# Fitting a minibinder to the strand edge of a UPF0102 protein

The edge of a β-strand poses a mixed chemical problem. Its backbone offers hydrogen bonds only to a partner in the right register, while the side chains around it may be oily in one place and charged in the next. The target here, the UPF0102 protein ED559_09600 from Phycisphaerales, presented such an edge, flanked by polar loops. Every reported effect rests on a prediction, and structures and outcomes alike were computed rather than measured.

Target sequence: MLRFLAKDSSVGARGERTAARWLKKQGYRVMGRNVRVGVGEADIVCLAPDKKTIVIVEVKARIALKQDGPRPERNVGCRKQQKLRSVARSVARKLDLEDRPLRIDVVGIEFIENQRKPVVRHHPSAVSG

Starting minibinder, 63 residues: ELYKKEAAFLAIEVDGKRVIDSQEFVVSGFDSDEEVRNAIRSFLVRREGIDPKSKLRVIPVER

Predicted structure:
Amino acid sequence: MLRFLAKDSSVGARGERTAARWLKKQGYRVMGRNVRVGVGEADIVCLAPDKKTIVIVEVKARIALKQDGPRPERNVGCRKQQKLRSVARSVARKLDLEDRPLRIDVVGIEFIENQRKPVVRHHPSAVSG
Amino acid sequence: ELYKKEAAFLAIEVDGKRVIDSQEFVVSGFDSDEEVRNAIRSFLVRREGIDPKSKLRVIPVER
């Protein structure tokens, strides 16, 4: 029924594709998407532009119903942060990259009513420790 | 009340059929839940081509 919501066209899937393209344009090398490990899944795994740092990217896609006005910031909750740290360590081990610096970023994708182009917000090191 | 939140995860039914199981929407800036539902309808009409007269049910869900 709804193209935007089809399996490979869901808001989440479109958000992840958008984030991956955007990161490539910023000089990141996308190494994998939807990388599964025993404790969870990483949305995007990439190498930072420094060619050393492994970055695990959590993609948050949402639909903004107003074109203008204040945009609330939403932090990653404590339990999700712990999950992302565990996933990041497991990804590094799976890829034999445990000796590399590891960073966890958030990329927000907002699909805005009346706009074709989504807004991308990149929050480097959004999850620490 | 949905409109009092900044954002919420929502399930959406169109004419009794679940079309979104869970999706985060930014719902700030509205004065009522009816305005939020109308904005969601407008988005779906514009982006997904649903009939503007379709019955919409908006259901808050847990992430």

In the starting model, the binder's third strand paired with the target's backbone at I63 and L65. The binder's first helix covered those two side chains and reached toward the target's loop at E113 to Q115.

## The paired strand and the helix beside it

Trial 1 introduced V26I/F43W/R47H, and predicted affinity was higher. On the binder's third strand, I26 kept valine's backbone hydrogen bonds and its packing against target R62 and A64. In the helix, W43 lay against target I63, L65 and E113, where phenylalanine had touched F4 and I63. Binder H47 gave up arginine's hydrogen bonds to the backbone of target I112 and Q115, and binder E48 lost one to target F4. The broader indole may have covered the hydrophobic patch well enough to offset those losses, but no substitution was tested alone. All three were carried forward as the running best.

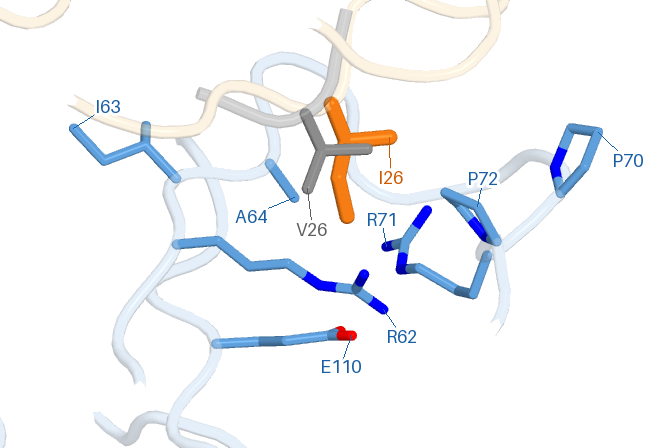
V26I near target R62, I63 and A64, with the old side chain in gray, the new one in orange and target residues in blue. In every panel, a dashed line is a polar contact in that particular model; only those that persist from model to model count as bonds in the text.

Trial 2, Q23F/S42R/H47R, was predicted to bind far worse. Binder Q23 had rested on target V11 and I63 and hydrogen-bonded to the backbone of A61, while helix residues S42 and H47 had only grazed the target. Phenylalanine lacks glutamine's polar amide, which may have mattered, but the variant could not be placed reliably, so the cause stayed open.

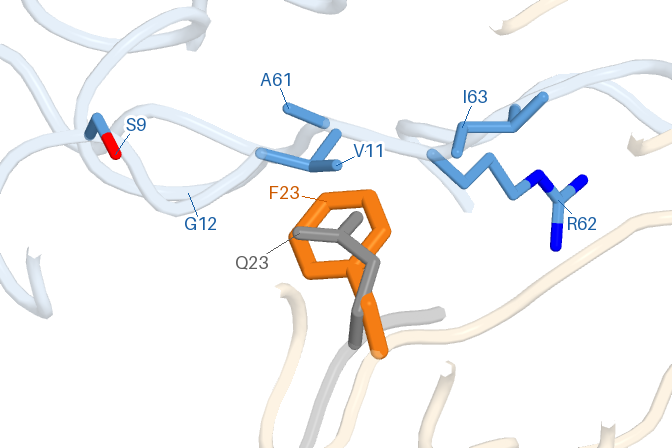
Q23F beside target V11, A61 and I63.

In trial 3, E48L gave a poorer predicted binder. At the end of the binder's helix, glutamate had formed a salt bridge with target R14. Leucine settled against target L5 instead, and binder I26 gained a contact with target E110. The new packing apparently did not repay the loss of the charge pair.

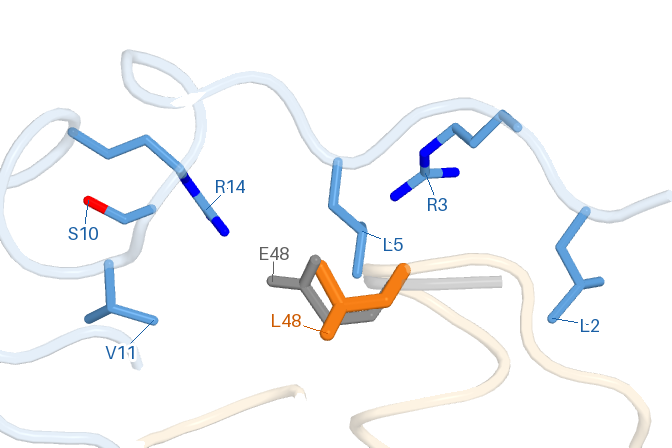
E48L with target L2, L5 and R14 nearby.

## The hydrophobic cluster around target L65

Trial 4 combined I20V/F25I/F30Q and was predicted to be severely damaging. Binder I20, on the second strand, had touched target L5. Binder F25 had covered target I63 and L65, and F30, in the following loop, had lain against target L65 and K66. No dependable arrangement emerged for the variant. Removing two aromatic rings plausibly stripped too much nonpolar cover from L65, though the three effects could not be separated.

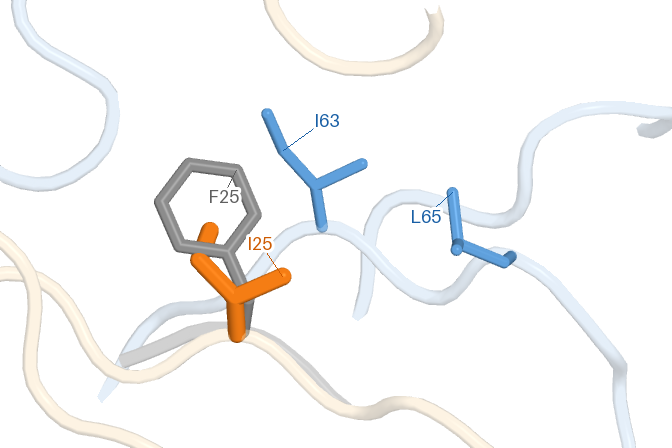
F25I next to target I63 and L65.

With V36M in trial 5, predicted affinity was lower. This binder helix position only brushed target L65, whether it held valine or the longer, more flexible methionine. Elsewhere, binder I50 lost contact with target L2, so the extra length seemed to disturb the fit without adding packing.

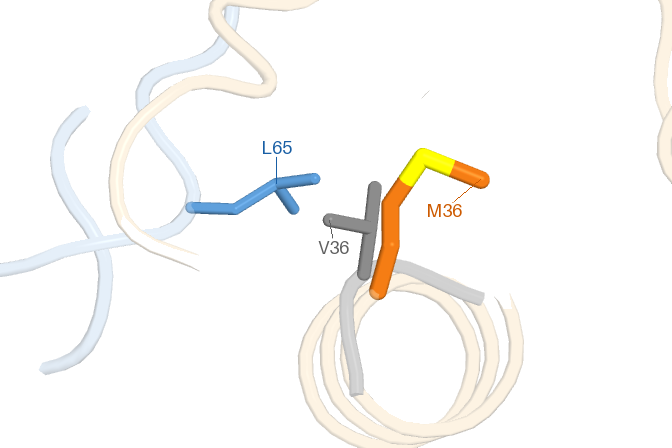
V36M and target L65.

Trial 6, F30W, was predicted to diminish binding. Tryptophan met target L65 and K66 just as phenylalanine had, and binder E48 gained a contact with target R3. The contacts did not explain why the larger ring fared worse in this loop.

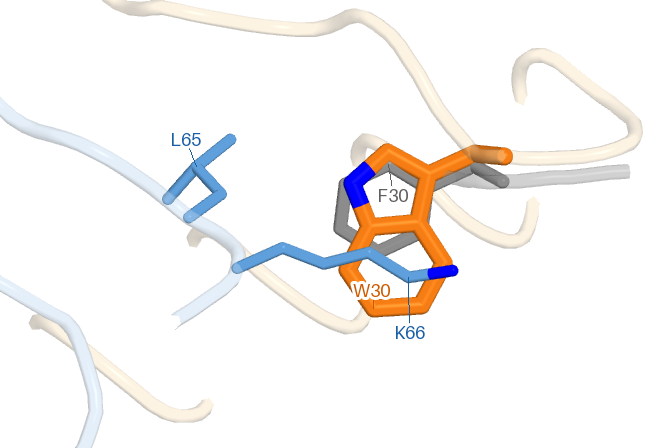
F30W alongside target L65 and K66.

## The arginine patch and the loop around target N114

Trial 7 made E6P/I26A/H47N, and the design was predicted to bind worse. Binder A26 kept the strand's backbone hydrogen bonds and touched target A64 and R71, but no longer reached R62. Binder E24 also lost its salt bridge with target R74. Binder loop position 6 had no stable contact before or after, and position 47 stayed marginal. A looser hold on R62 and R74 was one possible cause, although proline could also have strained the binder's loop.

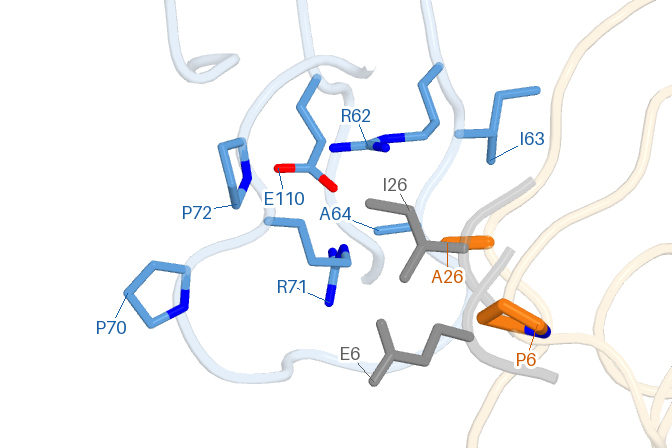
I26A and E6P with target R62, A64, R71 and P72.

In trial 8, R46F was predicted to boost binding. Arginine at this binder helix position had contacted only target N114, whereas phenylalanine spread across N114, Q115 and R116. Binder I26 also gained packing against target P72, and binder S42 a hydrogen bond to target E113. Even a polar loop offers flat peptide groups and methylenes for a ring to rest on, and removing a positive charge near R116 may have helped too. F46 joined the running best.

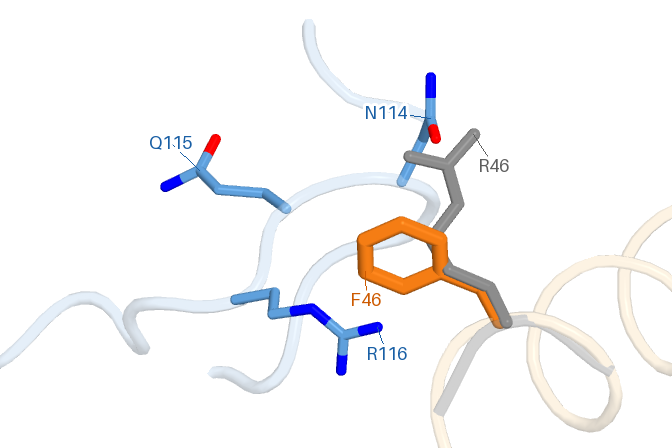
R46F by target N114, Q115 and R116, with the old binder overlaid on the new pose.

Trial 9, E6A/E24K, produced a much poorer predicted binder. On the binder's paired strand, K24 kept its backbone bond to target I63, but lost the salt bridge with R74 and put a positive charge close to R62. Binder positions 6 and 26 both lost contact with target P72. Turning attraction into repulsion was the likeliest explanation, although E6A may have contributed.

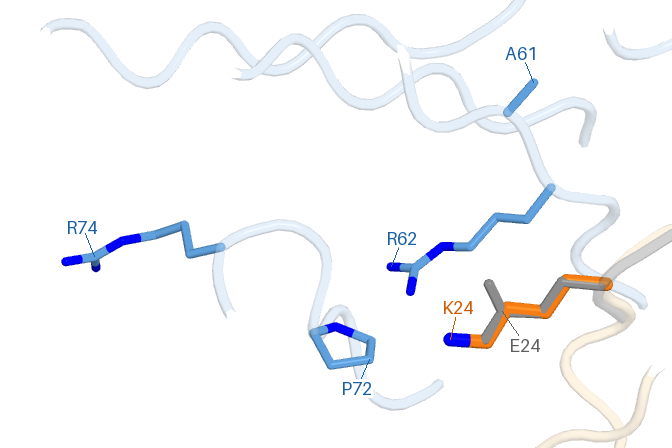
E24K among target R62, P72 and R74.

F46P, in trial 10, was predicted to be highly damaging. Proline made no lasting contact with the target loop that the ring had covered. Binder W43 also came away from target L65, S42 from target E113, and I26 from target P72. Proline lacks the backbone NH that a helix uses for hydrogen bonding, so distortion could explain why the losses spread.

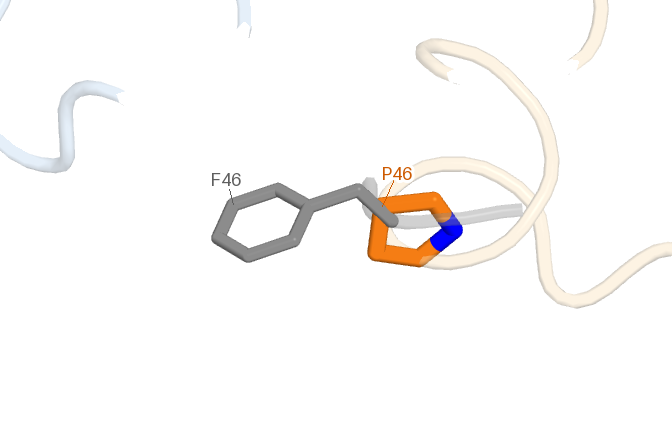
F46P, with the old binder overlaid on the new pose and no target residue near enough to draw.

Trial 11 brought in I20W/E24Q/E48Y, and predicted affinity was lower. Binder W20 reached target V11 and I63, where isoleucine had only skimmed I63. Binder Y48 packed against target F4 and V11 and hydrogen-bonded to the backbone of S9 and V11, while binder K17 and V19 gained contacts with target L2 and L5. However, neutral Q24 and Y48 gave up the salt bridges to target R74 and R14, and the binder lost I26's contact with target P72 and S42's bond to target E113. The added packing seemed worth less than what it replaced.

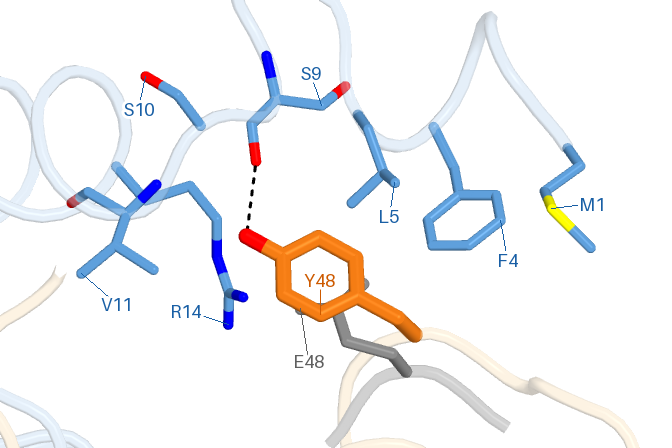
E48Y with target F4, S9, V11 and R14.

Trial 12 tested E24L alone, and it was predicted to bind worse. Leucine preserved the backbone bond to target I63 and lay against R62 and R74, while binder I26 picked up target R71. The salt bridge was the evident loss, suggesting that this position benefited from a negative charge and that filling the space was not enough.

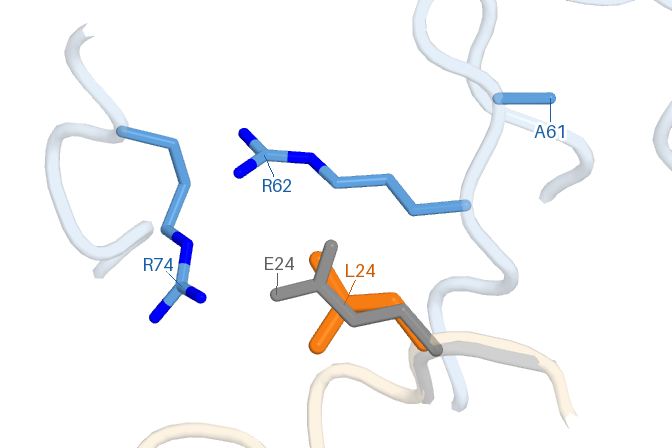
E24L beside target A61, R62 and R74.

In trial 13, F46L left predicted affinity far lower. Phenylalanine had spanned target N114 to R116, but the leucine variant had no trustworthy placement to compare. A branched aliphatic group may be a poor stand-in for a flat ring here, though the size of the drop went unexplained.

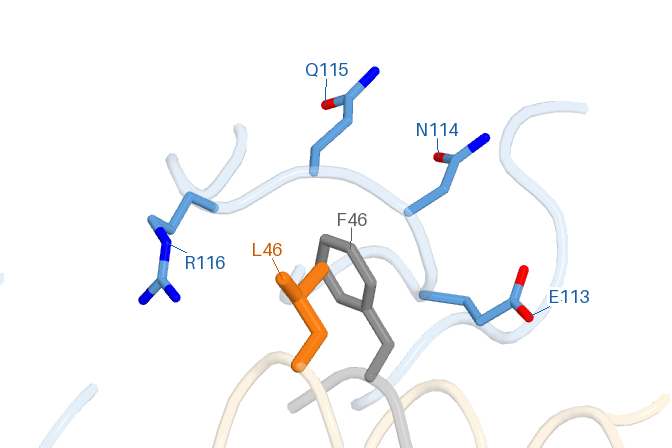
F46L near target E113, N114, Q115 and R116.

## The binder's helix and supporting strands

Trial 14, A7G/R18K/I40F, was predicted to diminish binding sharply. In the binder, helix residue I40 had packed against target L65, first-strand A7 had lightly touched target R74, and second-strand R18 had made no consistent contact. The variant's position on the target was uncertain. Phenylalanine might have crowded the hydrophobic cluster, or glycine might have loosened the sheet.

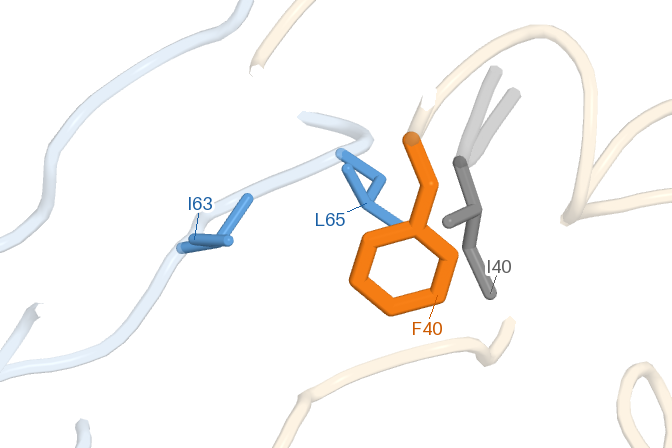
I40F with target I63 and L65.

Trial 15 made F46T and gave a poorer predicted binder. The short, polar threonine scarcely reached target N114 and left Q115 and R116 uncovered, and binder I26 lost target P72. This fitted a preference for a broad ring. Size alone was not the rule, however, since threonine cost less than the larger leucine.

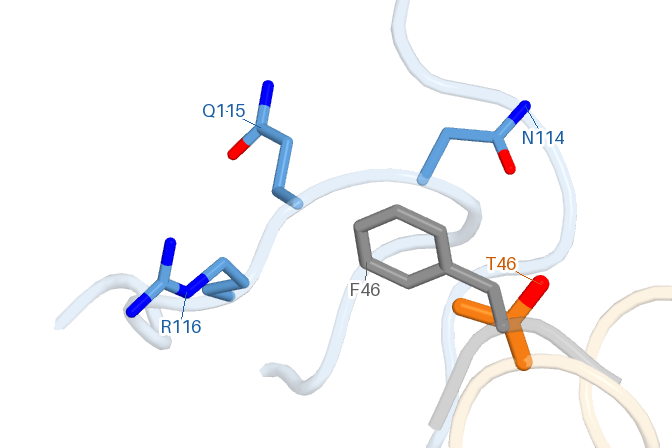
F46T by target N114, Q115 and R116.

With K17M in trial 16, the design was predicted to bind much worse. Lysine, on the binder's second strand, had leaned on target L5, and no reliable complex was obtained with methionine. An uncharged chain of similar length ought to suit a leucine neighbor, so that contact did not account for the result.

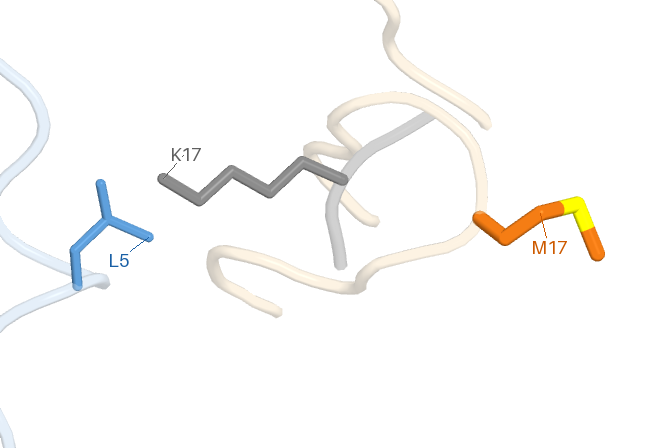
K17M and target L5, with the variant overlaid on the earlier design's pose.

Trial 17, E48D/R63Q, was predicted to be advantageous. The shorter D48 kept the binder's salt bridge with target R14 while dropping the contact with F4. At the binder's C-terminus, Q63 just grazed target R74, where arginine had made no persistent contact. Binder I26 lost its packing on target P72. A shorter acid may pay less for being held in place, and one fewer positive charge may suit this arginine-rich surface, but neither substitution was isolated. Both were kept.

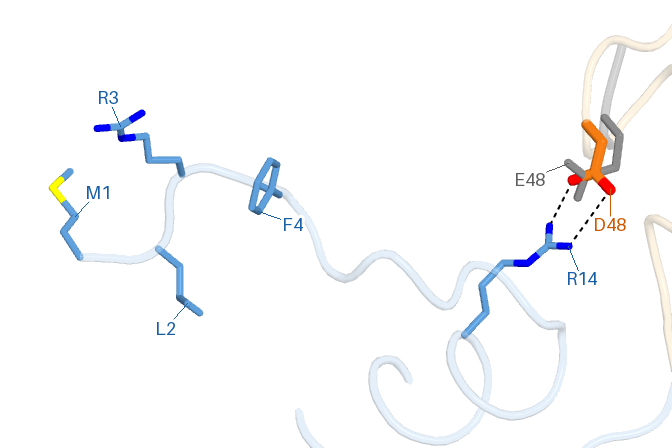
E48D with target R3, F4 and R14.

## What the target wants from a binder

The overall best design carried V26I/F43W/R46F/R47H/E48D/R63Q. It was predicted to bind far better than the start, and its interface was modelled with confidence.

Final sequence: ELYKKEAAFLAIEVDGKRVIDSQEFIVSGFDSDEEVRNAIRSWLVFHDGIDPKSKLRVIPVEQ

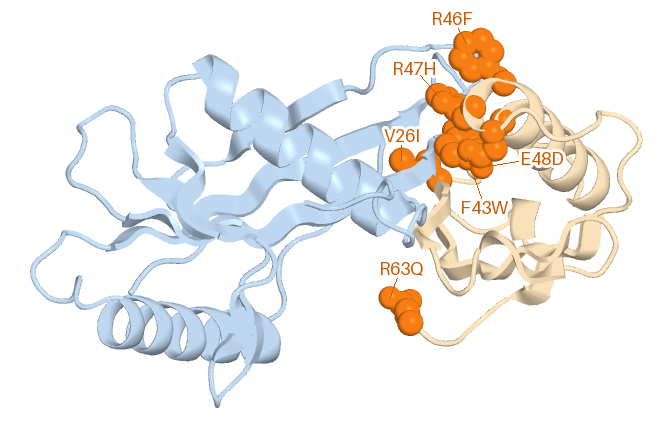
The whole final complex, with the target in pale blue, the binder in pale orange and side chains that differ from the start as orange spheres.

The predictions favored a binder whose positions 23 to 26 ran along the target's strand edge, with Q23 bonded to the backbone of target A61, and E24 and I26 to that of target I63. Around this pairing they favored a hydrophobic cover for target I63 and L65, built from binder F25, F30, A39, I40 and W43. Toward the target's polar loop, binder S42 hydrogen-bonded to E113, and binder W43 and H47 to the backbone of target F111 and I112. Several of these positions were changed only in combination, so their individual preferences remained uncertain.

The clearest predicted preferences were for an aromatic ring at binder position 46, lying across target N114 to R116, and for acids at binder positions 24 and 48, facing target R74 and R14. The predictions disfavored neutralizing either acid, putting a positive charge at 24, placing proline in the helix at 46, enlarging binder F30 or V36, and replacing binder K17 with methionine. Extra hydrophobic contact was not favored when it came at the price of a salt bridge.